The target is a death domain-containing protein from Amphimedon queenslandica.

Target sequence: MSTVRRRVFLLGINQLRLVRDVLKESNFIDAKWFDLGVELDLPYPQLKNIEDTYVNNPSRCLRECLSLWLTSANNCTWESLASALERMNQKPAATYGVPFESKLKL

Starting nanobody, numbered sequentially along the chain: QVQLQESGGGLVQAGDSLRLSCAASGRTRIISFMGWFRQAPGKEREFVAGIRSLDGRTHYADFVKGRFTISRDNVKNTVYLQMNSLKPEDTAVYYCAAIHYLSVSDDWNDADYWGQGTQVTVSS

In silico complex, binder last:
Amino acid sequence: MSTVRRRVFLLGINQLRLVRDVLKESNFIDAKWFDLGVELDLPYPQLKNIEDTYVNNPSRCLRECLSLWLTSANNCTWESLASALERMNQKPAATYGVPFESKLKL
Amino acid sequence: QVQLQESGGGLVQAGDSLRLSCAASGRTRIISFMGWFRQAPGKEREFVAGIRSLDGRTHYADFVKGRFTISRDNVKNTVYLQMNSLKPEDTAVYYCAAIHYLSVSDDWNDADYWGQGTQVTVSS
Repeated sequence: MSTVRRRVFLLGINQLRLVRDVLKESNFIDAKWFDLGVELDLPYPQLKNIEDTYVNNPSRCLRECLSLWLTSANNCTWESLASALERMNQKPAATYGVPFESKLKL
Repeated sequence: QVQLQESGGGLVQAGDSLRLSCAASGRTRIISFMGWFRQAPGKEREFVAGIRSLDGRTHYADFVKGRFTISRDNVKNTVYLQMNSLKPEDTAVYYCAAIHYLSVSDDWNDADYWGQGTQVTVSS
């Protein structure tokens, strides 16, 4: 039986709104924007600059982080974003019986 | 959550046409791909047709190309399967399926959301 593979779609700045909407509908927590930037391999000095510029505004910081990613990184794909989010969720949480992996596969 | 509801199945004669609908509700903005699978009794579930949300590109299994057409109404979040020239071998339960933009699986058969299915029966 053959597998039907999805065609790779390269994301650019024109997809910023879509990416933001998908993260919102997937219950991404805006305050975790810095950790997302780290997992997307964005340079620490640029992430720190975003943090210092938009103090106490995690929603704006997330937008700037995604804009930086979509304009400066190679191979921006839904797959690379999903992988970054998965790596964030596989970090251990000190909880009793809470499944931390199951929701982001959605 | 995403919920999928199929409709339009039924009993028809060979050569007839039938149109299936699949309405998506809930968090539909996360859907990257919607489509149809079918499963006859005792057989493996198989891909029929699909449509990609970003650009509307369609995909068809070889066995249905030319007879079936998939389309989408973006306002209603509904996908249609127009089935023409139906044959008895098209008899199956037809399932609507959807894939999340953030799905990590390359395998289309691992779709994230499934409907309950609608029976299509084609008599000779």

All structures and binding outcomes described here come from prediction, and none has been measured.

The binder with D107S, in CDR3, should bind the target about as avidly as the starting design. The aspartate has no stable contact, and the serine only grazes target T3, V4 and R6. The pose shifts, with binder D106 and N109 gaining hydrogen bonds to target R6 and T3, while binder R27 loses one to target N27. The charge at position 107 appears dispensable, and the starting design is retained.

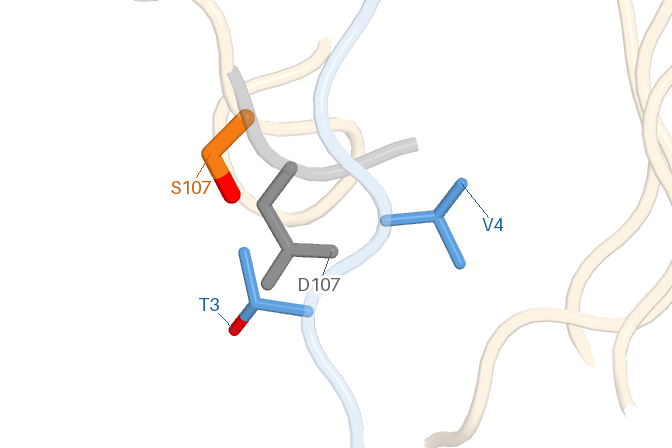
D107S near target T3 and V4, with the old side chain in gray, the new one in orange and target residues in blue. Here and below, any dashes link polar atoms that lie close in one sampled model; the text goes by what most predictions agree on, which may be fewer bonds.

Given V104L, also in CDR3, the model expects improved binding. Valine scarcely reaches target A82 and E86, whereas leucine packs against both. These residues lie one turn apart on a helix, and the extra carbon probably lets the side chain settle onto that surface. This variant becomes the best design so far.

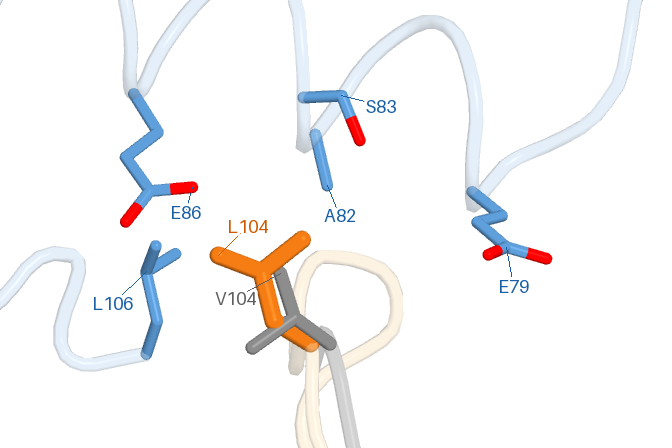
V104L beside target E79, A82, S83 and E86.

Adding the CDR3 mutations S103T and D106F should make binding weaker. Binder S103 has no stable contact and D106 lightly touches target V4 and R5, while both replacements merely brush target R6. The pose shifts and binder L104 gains packing against target E79. An aromatic ring may be a poor substitute for a small polar group beside these arginines, although the two mutations cannot be separated. Neither is kept.

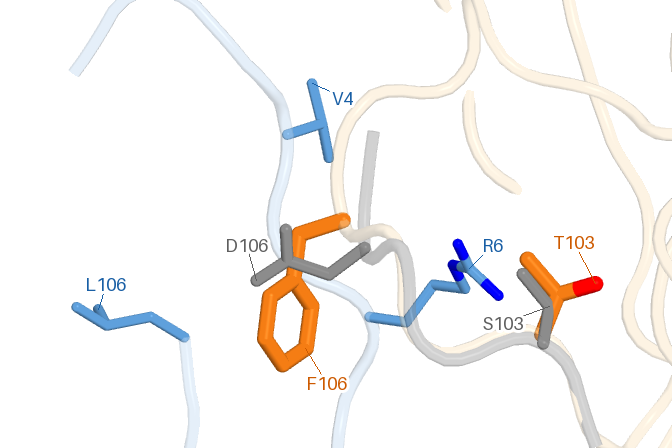
S103T and D106F near target V4 and R6.

Under R52A and R57S, both in CDR2, predicted affinity goes up. Binder R52 only grazes target R7, and binder R57 packs against it, bringing two positive charges close together. Neither small replacement makes a stable contact in this variant. The gain plausibly comes from relieving repulsion near the target's R5–R7 arginine run, though the share of each mutation is unknown. Both are carried forward.

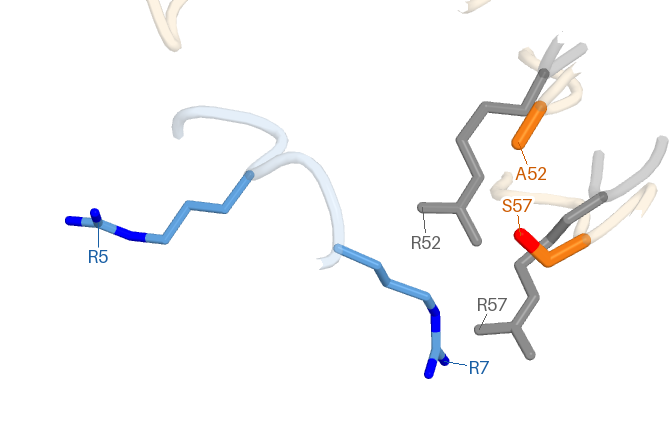
R52A and R57S opposite target R5 and R7.

The binder with F33Y in CDR1 and L54W in CDR2 should bind less avidly than the best design so far. Tyrosine packs against target R6, where phenylalanine had no stable contact, and tryptophan meets target F9 just as leucine did. The backbone hydrogen bond that binder S103 makes to target R6 is lost, while binder D106 gains one to the same residue. These contacts do not clearly explain the decline, and the pair is discarded.

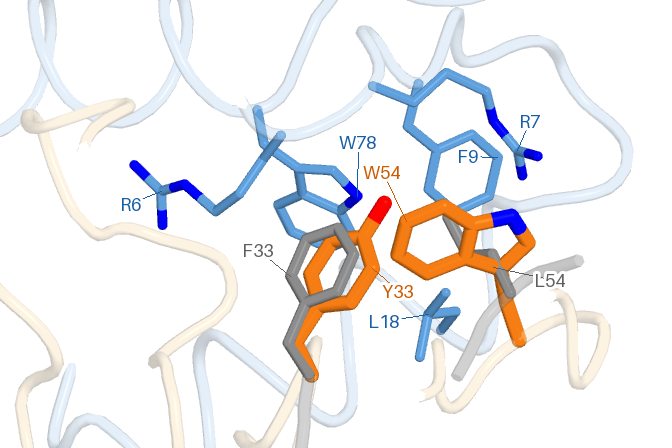
F33Y and L54W among target R6, R7, F9, L18 and W78.

Given Y101I and S105R in CDR3, the model expects greatly diminished binding. Binder Y101 spans a hydrophobic patch formed by target L18, V22 and W78. Isoleucine retains V22 and W78 and adds a backbone hydrogen bond to target R6, but no longer reaches L18. At position 105, serine's backbone hydrogen bond to target R6 gives way to a glancing contact from arginine. Poorer coverage of the patch and a positive charge near R6 could both contribute, and neither mutation is kept.

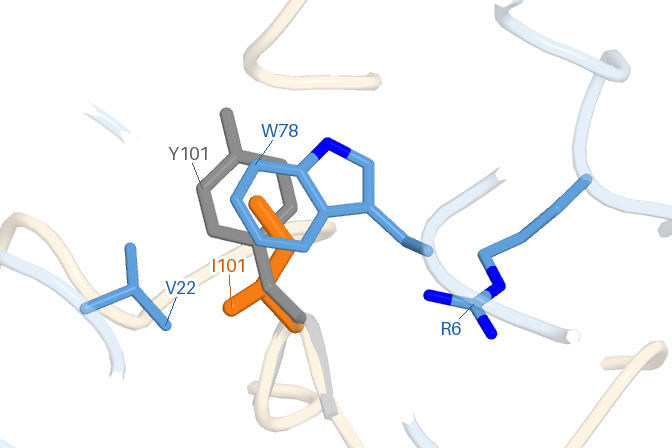
Y101I with target R6, V22 and W78, showing the old binder superimposed on the new pose.

Adding I30L and S32A to CDR1 should make binding tighter. Leucine packs against target V22 and E25 as isoleucine did, and alanine gives up serine's faint contact with target R6. The larger changes lie elsewhere, as binder F33 now packs against target R7 and F9, and binder A52 against F9. Binder R27 loses its packing with target E25 and its hydrogen bond to N27, and binder H100 loses its hydrogen bond to target S26. The pair may work indirectly, by seating neighboring residues better around F9. Both mutations join the best design so far.

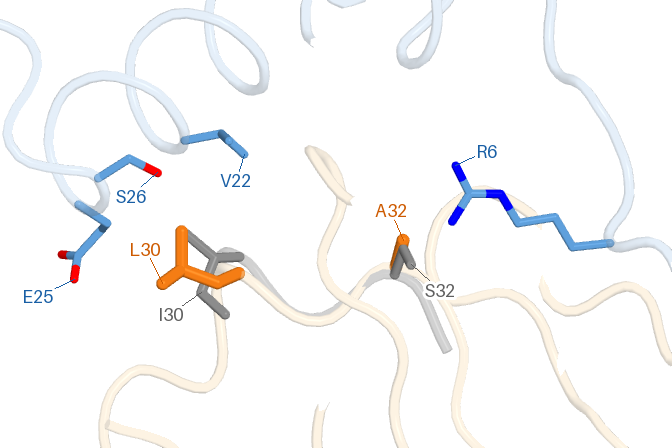
I30L and S32A with target R6, V22, E25 and S26.

Under S103M and L104F in CDR3, predicted affinity falls sharply. Methionine loses serine's backbone hydrogen bond to target R6 and only skims R7. Phenylalanine keeps the contact with target A82 but not with E86. Binder F33 and A52 also leave target F9, and binder D107 loses its hydrogen bond to the backbone of target V4. The added bulk at one or both positions may disturb the fit well beyond the mutated residues. The variant is dropped.

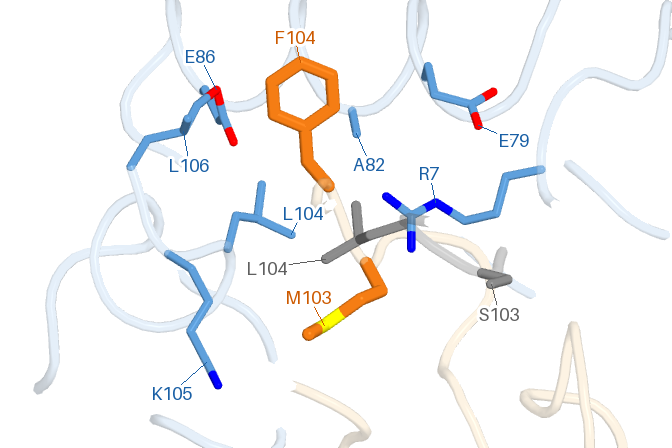
S103M and L104F with target R7, E79, A82 and E86.

The binder with L54I in CDR2 should bind about as avidly as the best design so far. Isoleucine preserves the packing against target F9 and adds target L18, while binder F33 loses its contact with target R7. Either aliphatic isomer seems to suit this hydrophobic site, and leucine stays.

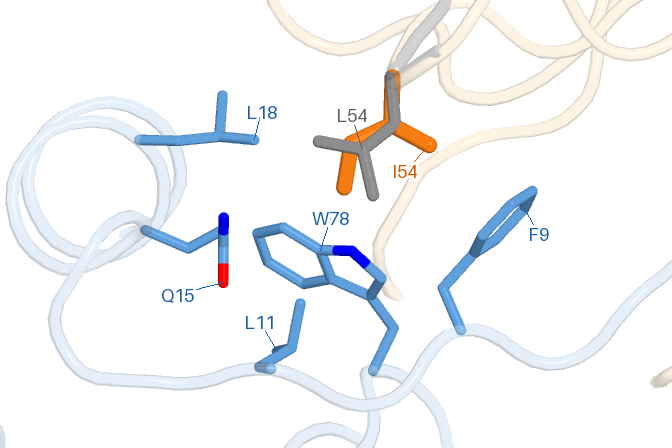
L54I near target F9, L18 and W78.

Given R29H in CDR1, the model expects much weaker binding. Arginine forms a salt bridge with target D21, whereas the shorter, mostly neutral histidine packs against target E25. Binder R27 gains a salt bridge with E25, but binder F33 loses target R7, and binder N109 loses its contacts with target M1 and S2. This acidic stretch of the target appears to favor a long, positively charged side chain at position 29, and the arginine remains.

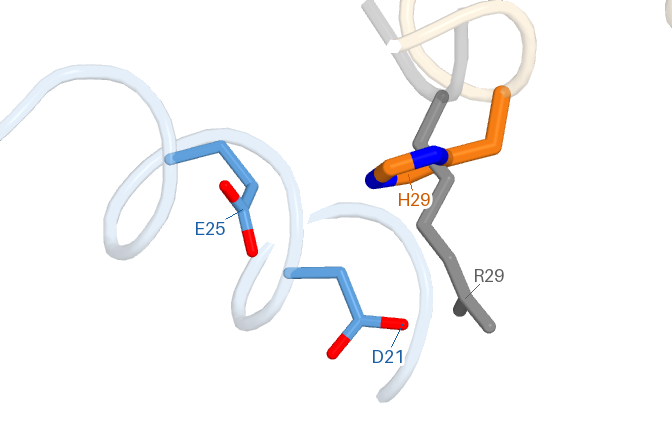
R29H facing target D21 and E25.

Adding L102D to CDR3 should make binding far weaker. Leucine sits among target V22, L81, A82 and L85, a hydrophobic cluster on the helices. With aspartate, no reliable pose is predicted, so its contacts cannot be interpreted. A likely cause is the cost of placing a carboxylate among nonpolar side chains while losing leucine's packing. The mutation is not kept.

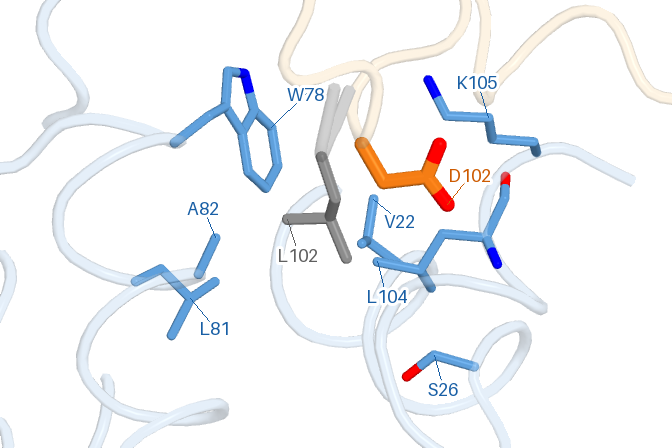
L102D with target V22, W78, L81 and A82.

Under S103E and D106W in CDR3, predicted affinity drops steeply. Glutamate makes no stable contact, forfeiting serine's backbone hydrogen bond to target R6. Binder D106 has both a salt bridge with target R5 and a backbone-to-backbone hydrogen bond with R6, but tryptophan only grazes R5. The pose shifts, and although binder R27 gains a salt bridge with target E25, binder F33 and A52 lose target F9 and binder I99 loses target R6. This part of the loop may have little room for large residues. Both mutations are discarded.

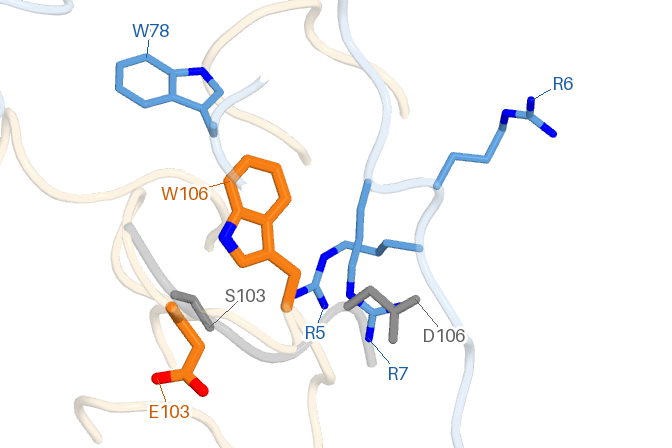
S103E and D106W near target R5, R6, R7 and W78.

The binder with D106E and W108I in CDR3 should bind far less avidly than the best design so far. Glutamate keeps the salt bridge with target R5 and packs against it, but loses the backbone bond with R6. Binder W108 pairs with the backbone of target V4 and packs against V4 and R6, whereas isoleucine retains only the V4 packing. Binder L54 and H59 gain contacts with target W78 and V4, respectively, but binder F33 loses target R6, R7 and F9. The salt bridge apparently cannot make up for the lost backbone pairing and aromatic packing. Neither mutation is carried forward.

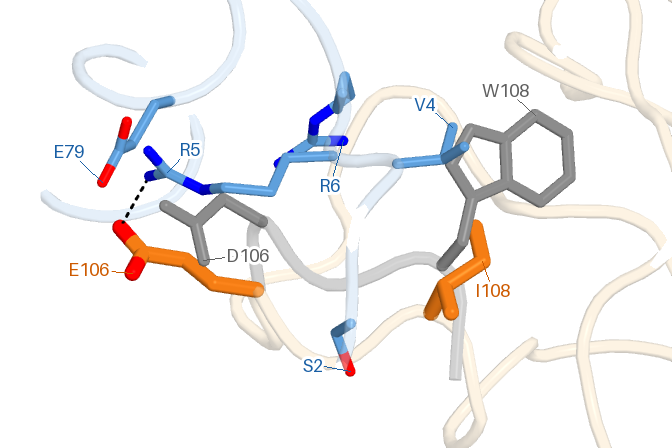
D106E and W108I alongside target V4, R5, R6 and E79.

Given F33A in CDR1 and L104R in CDR3, the model expects diminished binding. Alanine makes none of phenylalanine's contacts with target R6, R7 and F9. Binder A52 and D55 also lose F9, and binder S57 loses a hydrogen bond to target R7. Arginine at position 104 keeps the packing against target E86 and adds a salt bridge to it, but gives up A82. The new charge pair seems insufficient to offset the lost packing, although neither mutation is tested alone. The variant is dropped.

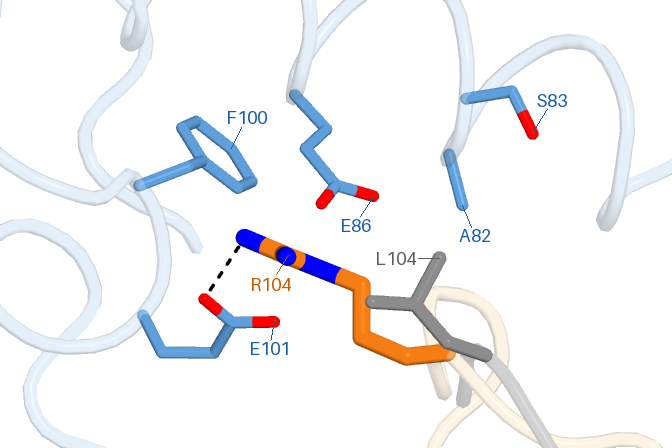
L104R beside target A82, S83 and E86.

Adding D106S and D107Q to CDR3 should make little difference to binding. Serine loses the salt bridge with target R5 but preserves the backbone bond with R6. Glutamine packs against target T3 as aspartate did, and while its position loses the hydrogen bond to the backbone of target V4, binder N109 gains one there. The result suggests that backbone pairing matters more than charge at position 106. The best design so far is unchanged.

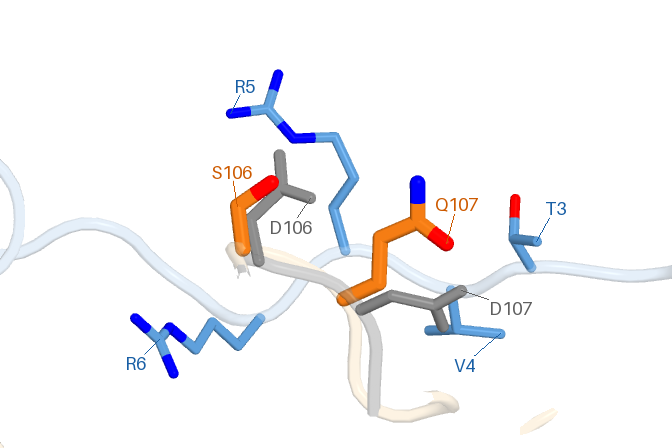
D106S and D107Q along target T3, V4, R5 and R6.

Under D106T in CDR3, predicted affinity rises. Threonine replaces the salt bridge to target R5 with a hydrogen bond, keeps the backbone bond with R6, and adds packing against target R6 and E79. Binder S103 loses its backbone hydrogen bond to R6. Threonine probably suits the site because it is small and polar yet offers a methyl group for packing, and it brings no negative charge toward E79. The mutation is carried forward.

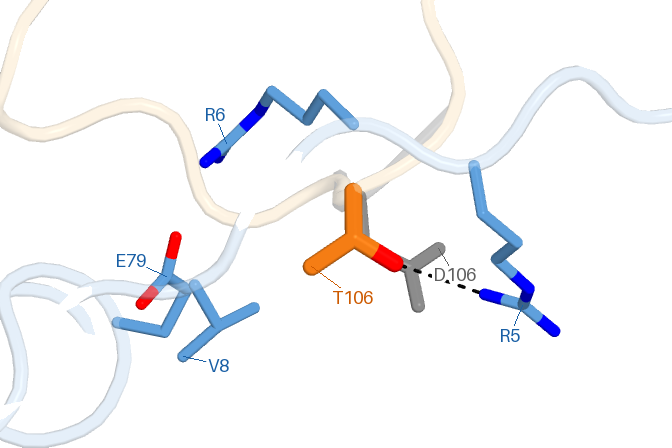
D106T with target R5, R6, V8 and E79, showing the old binder superimposed on the new pose.

The binder with D107I in CDR3 should bind about as avidly as the best design so far. Isoleucine still packs against target T3 but cannot make aspartate's hydrogen bond to the backbone of target V4. Binder N109 takes up such a bond and packs against T3, while losing target M1, and binder T106 loses its packing against target R6. These exchanges appear to balance, and aspartate is retained.

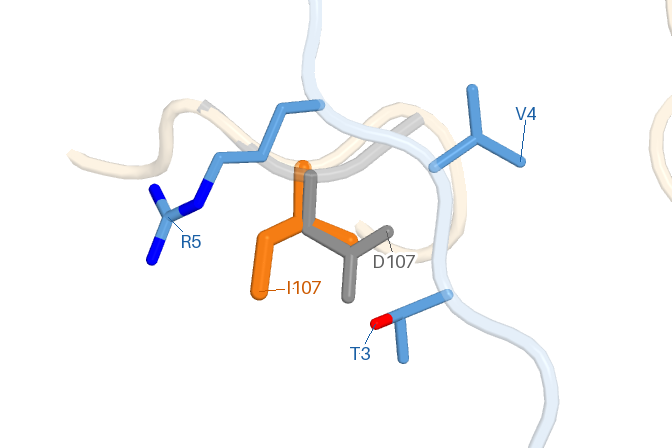
D107I near target T3, V4 and R5.

The best design overall carries I30L, S32A, R52A, R57S, V104L and D106T. It is predicted to bind far better than the starting nanobody, and its interface is modelled with confidence.

Final sequence: QVQLQESGGGLVQAGDSLRLSCAASGRTRLIAFMGWFRQAPGKEREFVAGIASLDGSTHYADFVKGRFTISRDNVKNTVYLQMNSLKPEDTAVYYCAAIHYLSLSTDWNDADYWGQGTQVTVSS

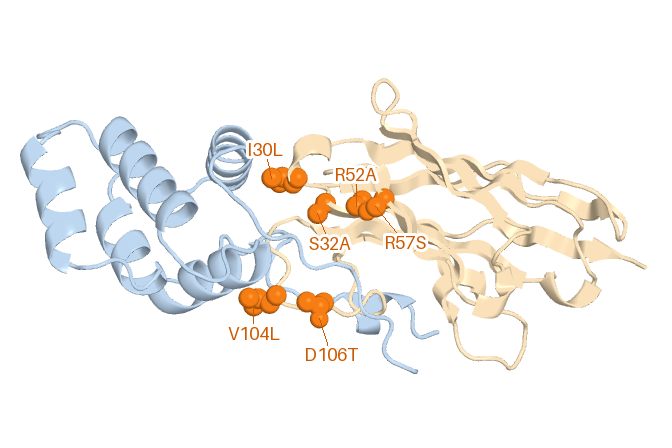
The final complex, with the target in pale blue, the binder in pale orange and the side chains that differ from the start as orange spheres.

The predictions favor a binder that covers the target's hydrophobic helical surface with nonpolar and aromatic side chains. Binder Y101 lies across target L18, V22 and W78, binder L102 meets target V22, L81, A82 and L85, and binder L30 packs against target V22 and E25. At position 104, leucine is preferred to valine against target A82 and E86. The acidic patch at target D21 and E25 favors arginine at binder position 29, which pairs with E25 in the final design.

Along the target's N-terminal loop, the predictions favor backbone pairing supported by packing. Binder T106 and W108 bond to the backbones of target R6 and V4, with a small polar residue suiting position 106 and a large aromatic ring apparently suiting 108. Binder F33 packs against target R6, R7 and F9, with A52 and an aliphatic residue at 54 also meeting F9, while binder D55 and S57 give target R7 polar partners. Position 107 tolerates varied chemistry.

The clearest changes to avoid, in these predictions, are aspartate at binder position 102 and histidine at 29. Evidence from paired mutations also argues, less firmly, against arginines facing target R5–R7, larger side chains at 103, aromatic rings at 104 or 106, and removal of the rings at 33, 101 and 108.